# Designing a helical minibinder against an Acidobacteriota nucleotidyltransferase domain

How can a small protein cover an exposed hydrophobic patch while also satisfying the backbone groups and charged side chains around it? That is the problem posed by this site on a nucleotidyltransferase domain-containing protein from Acidobacteriota. The binder has 63 residues and presents two helices joined by an aspartate-rich loop. All structures and binding effects described here are computed, not measured in a laboratory.

Target sequence: MPAETYEKIVALCRKYRIRELSLFGSRVRGDFNDASDYDFLVDFFPDARIGLFEFSGIQIELQDMLGHRVDLVPKIGLKPIIKNRVLSEAKIIYEG

Starting binder: QSLKAIIIEILIALDEIFLYFMYNFNYDDDDDDDDDDDDLIYDLFWILMYIAKQLIQILRRSQ

Computed backbone of the complex, before any changes:
């Protein structure tokens, strides 16, 4: 990941009080194409109280930075059957 | 009541459901029952997030 993009992501994570942001899915596995989404796994500090508008704002800002569609997934939203696979492949981008 | 006002009211209601799932829904598969109900709850949460994202983008484009 380019250093400039990483610095923007760090600023975004601080703005929204993100505790951990990870990349997973095809962009991590390498089986993506130009149309592939970015899949991010997010975890917030307990006192952040992130609502729907803030959550969508993070998605939109990431899309603007990356130029691709972004799926932002909270850890609590992972289906149990895929949770271990997603967590094992995820690459941590930011820890607060 | 304009279309924008209706969309905003819908988003406010979805926001309450979203907050419930984020901060009050604590299933981490403690029961391990392999129950289809658990998959449905997660699927509904995904559909909620998808709908909300579409509505917010509509509001952004209409400004």
């Amino acid at each position: 990941m380019p250093a400039e993009t990483y610095e923007k992501i760090v600023a975004l994570c601080r703005k929204y009080r993100i505790r951990e942001l990870s990349l997973f899915g095809s962009r991590v596995r390498g089986d993506f194409n130009d149309a592939s989404d970015y899949d991010f796994l997010v975890d917030f500090f307990p006192d952040a109280r992130i609502g729907l508008f803030e959550f969508s704002g993070i998605q939109i800002e990431l899309q603007d930075m990356l130029g691709h569609r972004v799926d932002l997934v909270p850890k609590i939203g992972l289906k149990p059957i895929i949770k271990n696979r997603v967590l094992s492949e995820a690459k941590i981008i930011y820890e607060g | 009541q304009s279309l924008k006002a209706i969309i905003i009211e819908i988003l406010i209601a979805l926001d309450e459901i979203f907050l419930y799932f984020m901060y009050n829904f604590n299933y981490d598969d403690d029961d391990d029952d392999d129950d289809d109900d658990d998959d449905l709850i997660y699927d509904l949460f995904w559909i909620l997030m998808y709908i909300a994202k579409q509505l917010i983008q509509i509001l952004r484009r209409s400004q």

Each trial mutates the reference, meaning the best design so far, and is compared with it. The starting binder is the first reference.

## Trial 1

Changing phenylalanine 21 to tyrosine, aspartate 43 to glutamate and alanine 52 to lysine gives a design that scores far below the reference. In the reference, these residues respectively graze target Ile76, form a salt bridge with target Lys79 and rest against target Leu52. The variant cannot be placed reliably. A long, charged lysine may suit the leucine poorly, but its effect is not isolated.

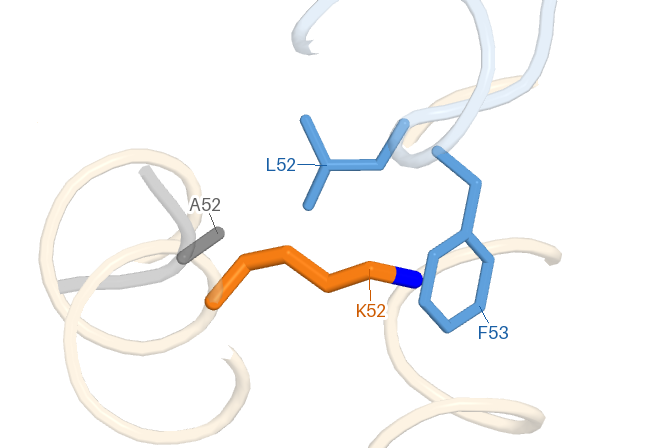
Alanine 52 to lysine, with the old side chain gray, the new one orange, and target Leu52 and Phe53 blue. In every panel, a dashed line is a polar contact in that particular model; the text goes by what most predictions agree on, which may be fewer bonds.

## Trial 2

Mutating leucine 14 to phenylalanine and aspartate 15 to glutamate leaves predicted binding about the same, so neither is kept. Binder position 14 only brushes target Leu52 with either side chain. Binder Glu15 preserves the hydrogen bond to that leucine's backbone, but lies against target Gly51 instead of Leu52 and Phe53. Contacts seem to be rearranged without net benefit.

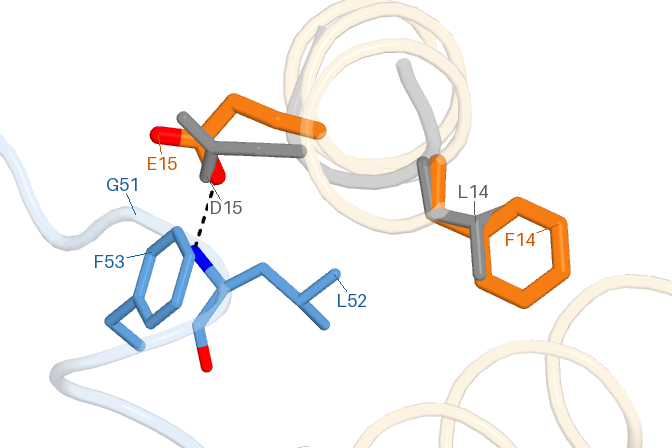
Aspartate 15 to glutamate and leucine 14 to phenylalanine, with target Gly51, Leu52 and Phe53.

## Trial 3

With leucine 11 to serine, aspartate 28 to leucine and aspartate 29 to serine, the design is predicted to bind far more weakly. No dependable complex emerges. The two loop aspartates have little contact in the reference, whereas binder Leu11 covers target Phe53, so losing that hydrophobic cover is a plausible cause.

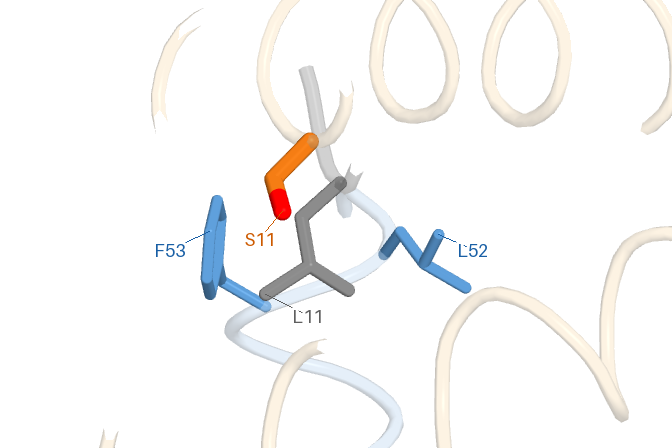
Leucine 11 to serine, with target Leu52 and Phe53.

## Trial 4

The single mutation tyrosine 42 to glutamate scores below the reference. Binder Tyr42 lies across target Gly77, Leu78, Lys79 and Pro80, and with glutamate the binding geometry becomes uncertain. A negative charge might seem apt beside a lysine, but this stretch appears to prefer the broad surface of a ring.

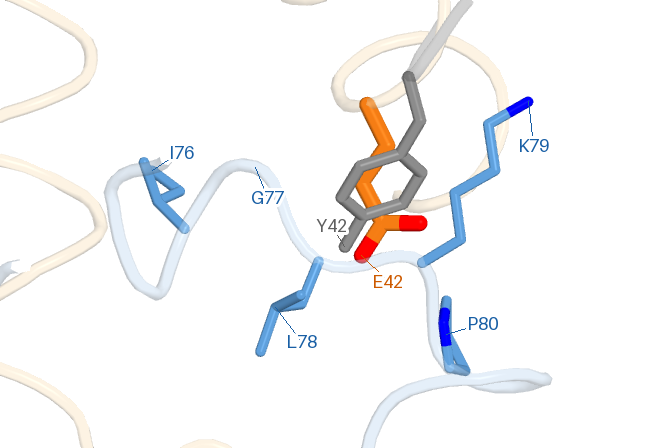
Tyrosine 42 to glutamate, with target Ile76 through Pro80.

## Trial 5

Combining phenylalanine 18 to methionine, aspartate 29 to tryptophan and aspartate 43 to glutamate is expected to make a much weaker binder. Its position on the target is unresolved. Binder Phe18 normally sits against target Gly51, Leu52 and Phe55, a space that flexible methionine may fill less well. Lengthening the acid paired with target Lys79 could also contribute.

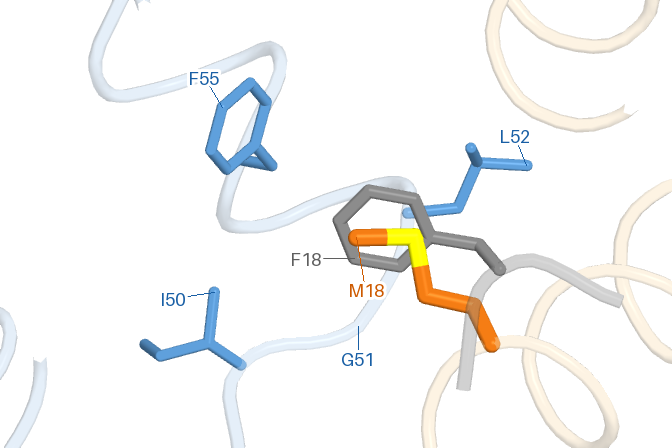
Phenylalanine 18 to methionine, with target Ile50, Gly51, Leu52 and Phe55.

## Trial 6

The mutations tyrosine 23 to aspartate, methionine 49 to glycine and lysine 53 to arginine together score far below the reference. Before the change, binder Tyr23 touches target Arg49 and hydrogen-bonds to the backbone of target Ile50, while binder Met49 covers target Phe55. Binder Lys53 donates hydrogen bonds to the target's Gln63 and Val70 backbone. With all three altered and no reliable complex, the loss cannot be apportioned.

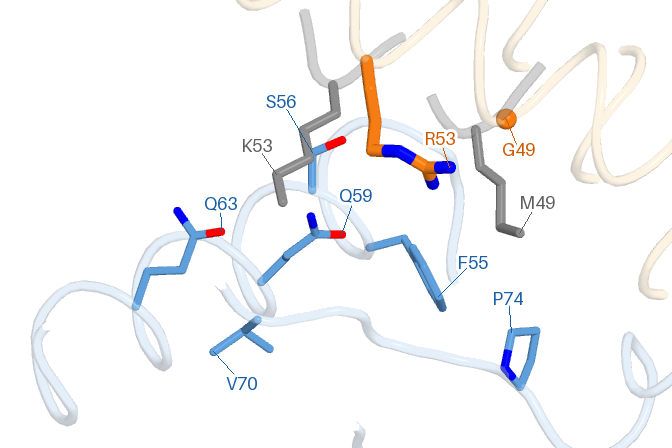
Lysine 53 to arginine and methionine 49 to glycine, with target Phe55, Gln59, Gln63, Val70 and Pro74.

## Trial 7

Changing phenylalanine 21 to lysine is predicted to make the design bind much more weakly. Binder Phe21 only grazes target Ile76, and the variant has no settled placement, so direct contacts do not explain so large a loss. The ring may support the binder's own fold, or a charge may be unwelcome beside the hydrophobic interface.

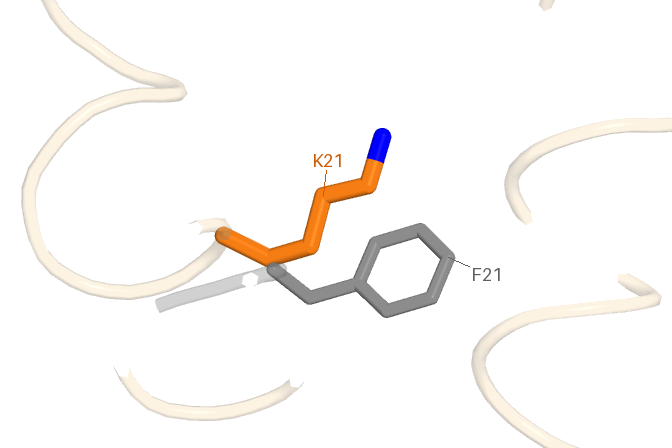
Phenylalanine 21 to lysine, with no target residue near enough to draw.

## Trial 8

The mutation alanine 52 to glycine scores above the reference. Without its methyl group, this binder position goes from resting on target Leu52 to skimming target Leu52 and Ser56. Meanwhile binder Leu48 reaches that leucine, and binder Tyr23 adds a hydrogen bond to the backbone of target Arg49. Glycine usually costs helix stability, but here the extra room may let the surfaces settle together, even though binder Asp15 now approaches the like charge of target Glu54. Gly52 is carried forward in the new reference.

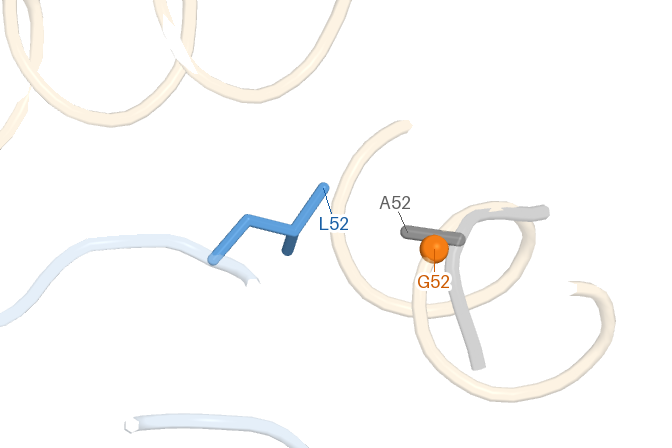
Alanine 52 to glycine, with target Leu52.

## Trial 9

Mutating glutamine 57 to valine is expected to give a weaker binder. Binder Gln57 leans on target Ile60, whereas valine makes no lasting contact, and binder Leu48 also leaves target Leu52. Valine is more hydrophobic, but probably too short to reach, and its branched shape is less suited to a helix.

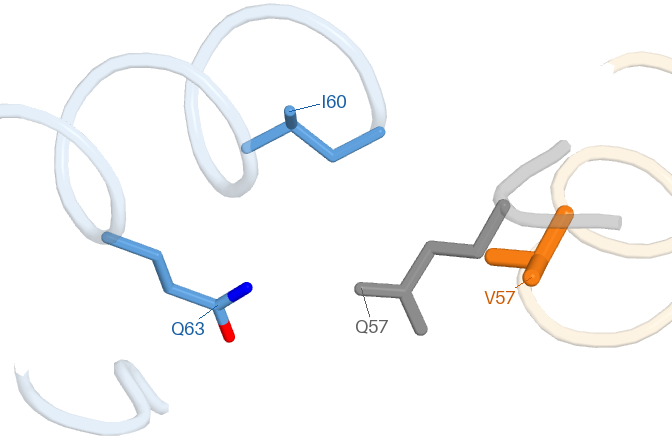
Glutamine 57 to valine, with target Ile60 and Gln63.

## Trial 10

A design carrying tyrosine 23 to histidine, tyrosine 42 to valine and leucine 48 to tyrosine scores below the reference. Binder His23 loses the hydrogen bonds to the backbone of target Arg49 and Ile50. Binder Val42 still meets target Gly77 through Lys79 but misses Pro80, and binder Tyr48 gives up target Leu52. New packing around target Ile50 and Gly51 apparently fails to compensate.

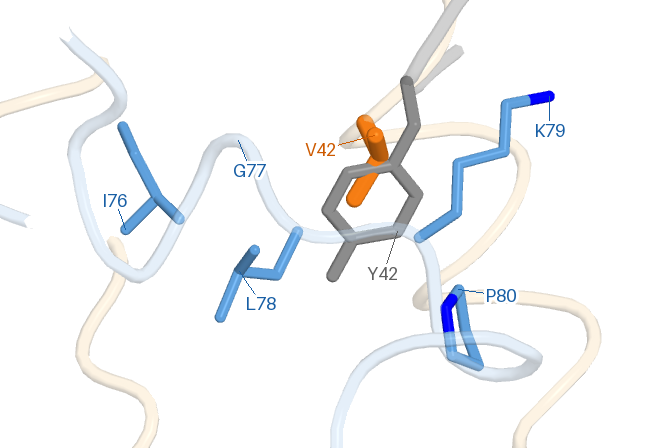
Tyrosine 42 to valine, with target Ile76 through Pro80.

## Trial 11

With aspartate 15 to asparagine and leucine 48 to alanine, the design is predicted to bind more tightly. Binder Asn15 keeps the hydrogen bond to the backbone of target Leu52 and the packing against target Leu52 and Phe53, while shedding the negative charge near target Glu54. Binder Ala48 largely withdraws from target Leu52, but binder Lys53 gains contact with target Phe55 and a hydrogen bond to the backbone of target Leu72.

Relief of charge repulsion is a reasonable explanation, although neither mutation is tested alone. Both enter the reference.

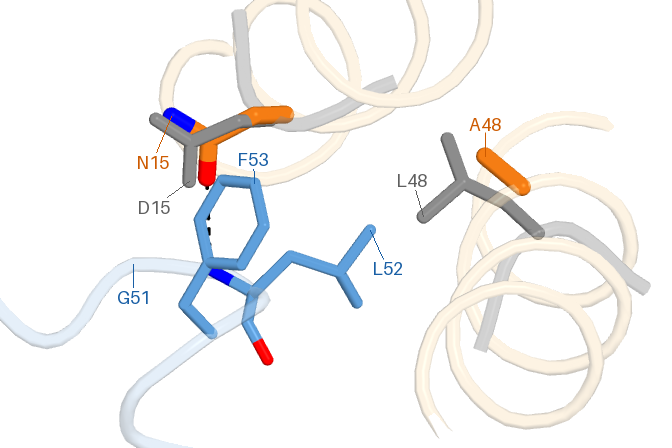
Aspartate 15 to asparagine and leucine 48 to alanine, with target Gly51, Leu52 and Phe53.

## Trial 12

Pairing phenylalanine 18 to lysine with tyrosine 42 to aspartate is expected to produce a far weaker binder. Charges replace the rings that cover the target around Leu52 and around Gly77, and no trustworthy complex results. Lost packing and the cost of stripping water from charged groups probably both matter.

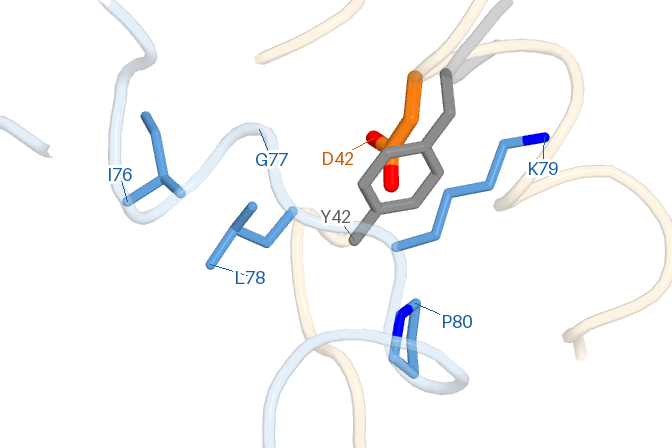
Tyrosine 42 to aspartate, overlaid on the reference pose, with target Ile76 through Pro80.

## Trial 13

Together, leucine 11 to methionine, phenylalanine 21 to leucine and aspartate 39 to histidine score far below the reference. Binder Met11 keeps target Phe53 and adds target Leu52, while binder His39 loses only a marginal contact with target Lys79. Binder Phe21, which by now lies against target Ile76 and Gly77, becomes a leucine that scarcely reaches the isoleucine. Binder Lys53 also loses its hold on target Phe55, Gln59 and Leu72, suggesting a wider shift in fit.

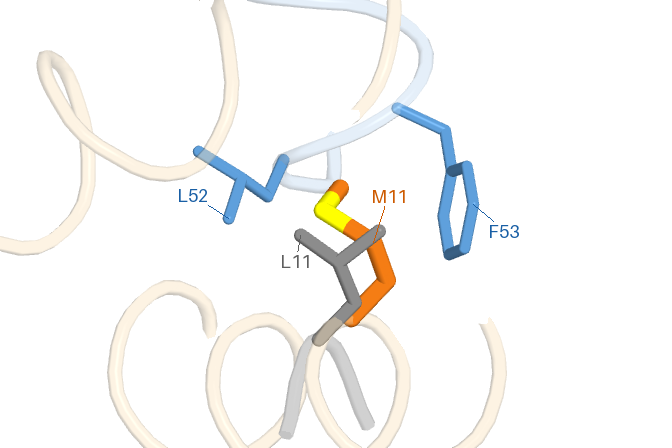
Leucine 11 to methionine, with target Leu52 and Phe53.

## Trial 14

The variant with methionine 22 to leucine, methionine 49 to tryptophan and arginine 60 to alanine is predicted to bind much more weakly. Binder position 22 trades target Phe44 and Ile76 for Ile50 and Pro74. Binder Trp49 retains target Phe55 but exchanges Pro74 for Leu52 and Ser56, and binder Ala60 no longer reaches target Ile60. The bulky tryptophan may displace binder Lys53, which loses target Phe55 and Gln59, though any of the mutations could contribute.

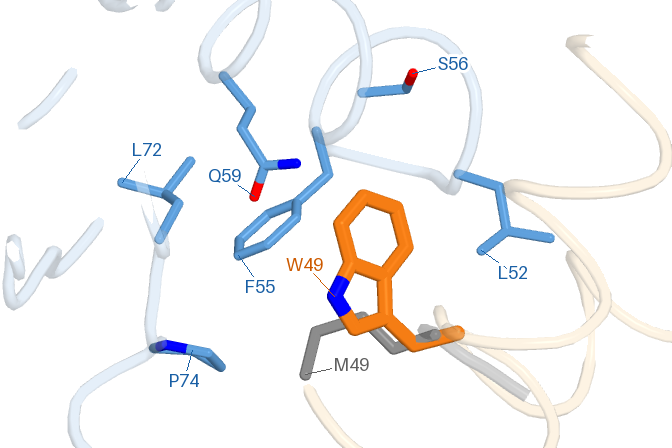
Methionine 49 to tryptophan, with target Leu52, Phe55, Ser56, Gln59 and Pro74.

## Trial 15

Introducing isoleucine 12 to leucine, tyrosine 27 to proline and arginine 60 to tyrosine is expected to yield a stronger binder. Binder Leu12 reaches target Phe53, where isoleucine had no consistent contact. Binder Tyr60 lies on target Ile60 as arginine did, and adds a hydrogen bond to target Asp64. A ring tipped with a hydroxyl seems well matched to those neighbors, one nonpolar and one acidic.

Binder position 27 has no steady target contact before or after, so any effect there may come through loop shape. The credit cannot be divided, and all three mutations join the reference.

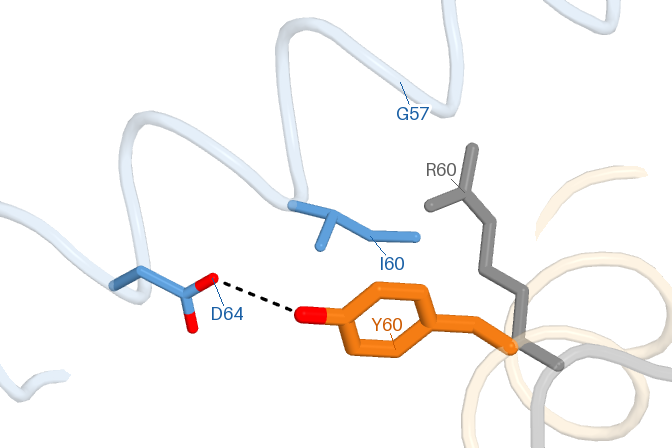
Arginine 60 to tyrosine, with target Gly57, Ile60 and Asp64.

## Trial 16

Changing leucine 14 to serine, phenylalanine 45 to isoleucine and glutamine 57 to glycine gives a design that scores far below the reference. Binder Phe45 covers target Pro74 and Gly77, and isoleucine holds neither. Binder Lys53 also moves from target Phe55, Gln59 and Leu72 to Gln63 and Val70. The missing ring is a likely factor, although serine and glycine, both at lightly contacting positions, could destabilize the helices.

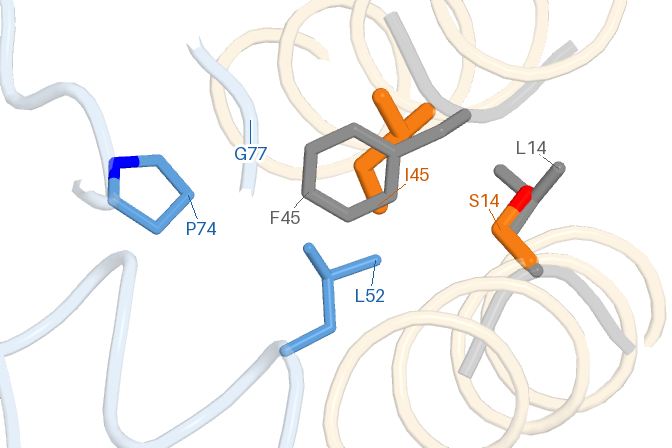
Phenylalanine 45 to isoleucine and leucine 14 to serine, with target Leu52, Pro74 and Gly77.

## Trial 17

With asparagine 15 to isoleucine, phenylalanine 18 to leucine and tyrosine 60 to arginine, the design is predicted to bind far more weakly. Its arrangement on the target is uncertain, so only the old contacts offer clues. Isoleucine cannot make a side-chain hydrogen bond to the backbone of target Leu52, leucine offers target Phe55 less surface, and the tyrosine that bonds to target Asp64 is gone.

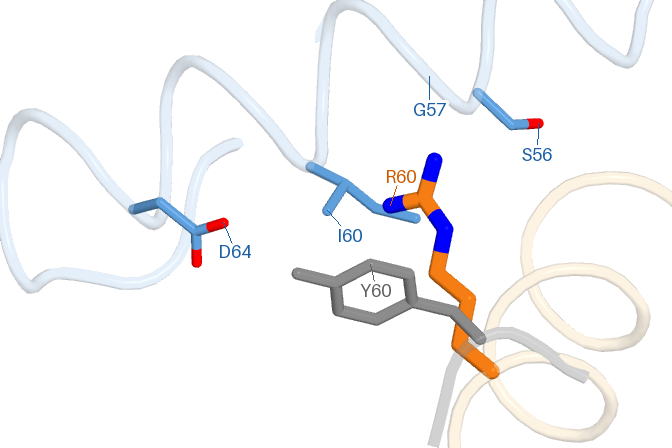
Tyrosine 60 to arginine, overlaid on the reference pose, with target Ser56, Gly57, Ile60 and Asp64.

## Trial 18

Mutating phenylalanine 18 to glutamine, methionine 22 to arginine and tyrosine 23 to arginine is expected to give a much weaker binder. No convincing complex is found. The original side chains cover a largely nonpolar area including target Phe44, Leu52, Phe55 and Pro74, which probably suits polar replacements poorly. Target Arg49 may also repel the new arginines.

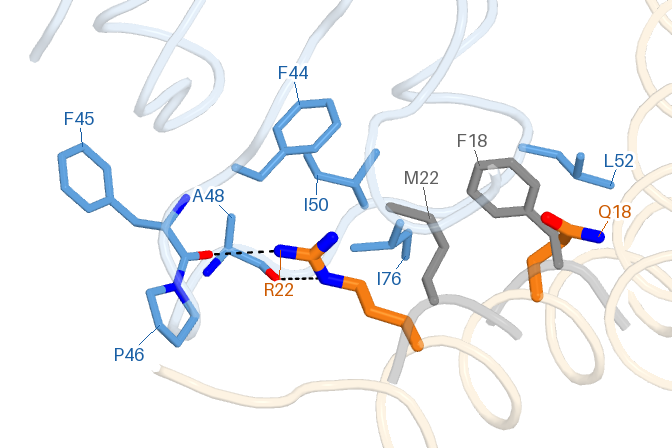
Methionine 22 to arginine and phenylalanine 18 to glutamine, with target Phe44, Pro46, Ile50, Leu52 and Ile76.

## Trial 19

The mutation tryptophan 46 to aspartate scores below the reference. Binder Trp46 both rests on target Val73 and donates a hydrogen bond to the backbone of target Gly77. Aspartate does neither and merely brushes target Lys79, suggesting that a nearby opposite charge cannot replace the indole's surface and donor group.

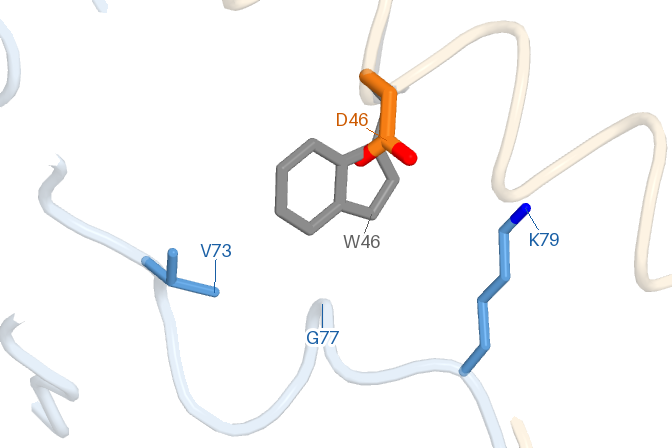
Tryptophan 46 to aspartate, with target Val73, Gly77 and Lys79.

## The resulting design

The best design is the reference established in trial 15. It scores far above the starting binder, and its interface is predicted with confidence. It carries isoleucine 12 to leucine, aspartate 15 to asparagine, tyrosine 27 to proline, leucine 48 to alanine, alanine 52 to glycine and arginine 60 to tyrosine.

Final binder: QSLKAIIIEILLALNEIFLYFMYNFNPDDDDDDDDDDDDLIYDLFWIAMYIGKQLIQILYRSQ

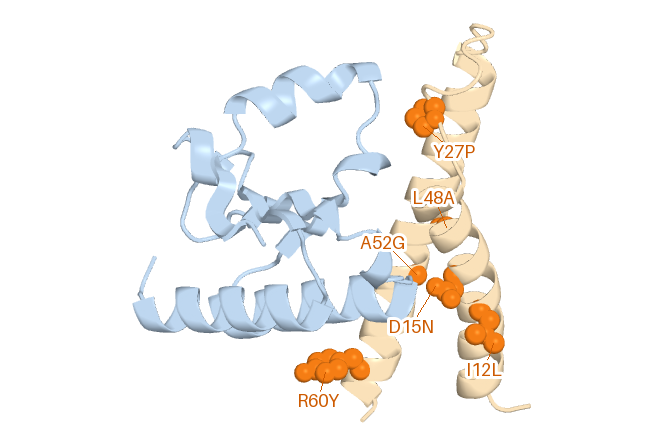
The whole final complex, with the target pale blue, the binder pale orange and side chains that differ from the start as orange spheres.

## What this target wants from a binder

The predictions favor a broad hydrophobic face rich in aromatic rings. On the binder's first helix, Leu11 and Leu12 cover target Phe53, Phe18 meets target Leu52 and Phe55, Phe21 meets target Ile76, and Met22 meets target Phe44. On the second, Tyr42, Phe45 and Trp46 span the target from Val73 to Pro80, with Met49 over target Phe55. Single mutations support keeping binder Phe21, Tyr42 and Trp46, though only against charged replacements. Evidence for the others comes from contacts and combined mutations.

Around this face, the predictions favor well-placed polar groups. Binder Asn15, Tyr23, Trp46 and Lys53 all hydrogen-bond to the target's backbone, with neutral Asn15 avoiding a like charge near target Glu54. Binder Asp43 pairs with target Lys79, binder Lys53 with target Asp71, and binder Tyr60 with target Asp64. Opposite target Leu52, small residues fit: glycine is preferred to alanine at binder position 52, and alanine is accommodated at 48.

The predictions argue against putting charges in place of the interface rings, even near an opposite charge on the target, and against valine at binder position 57. Designs that swap those rings for aliphatic side chains also score lower, although always with other mutations present.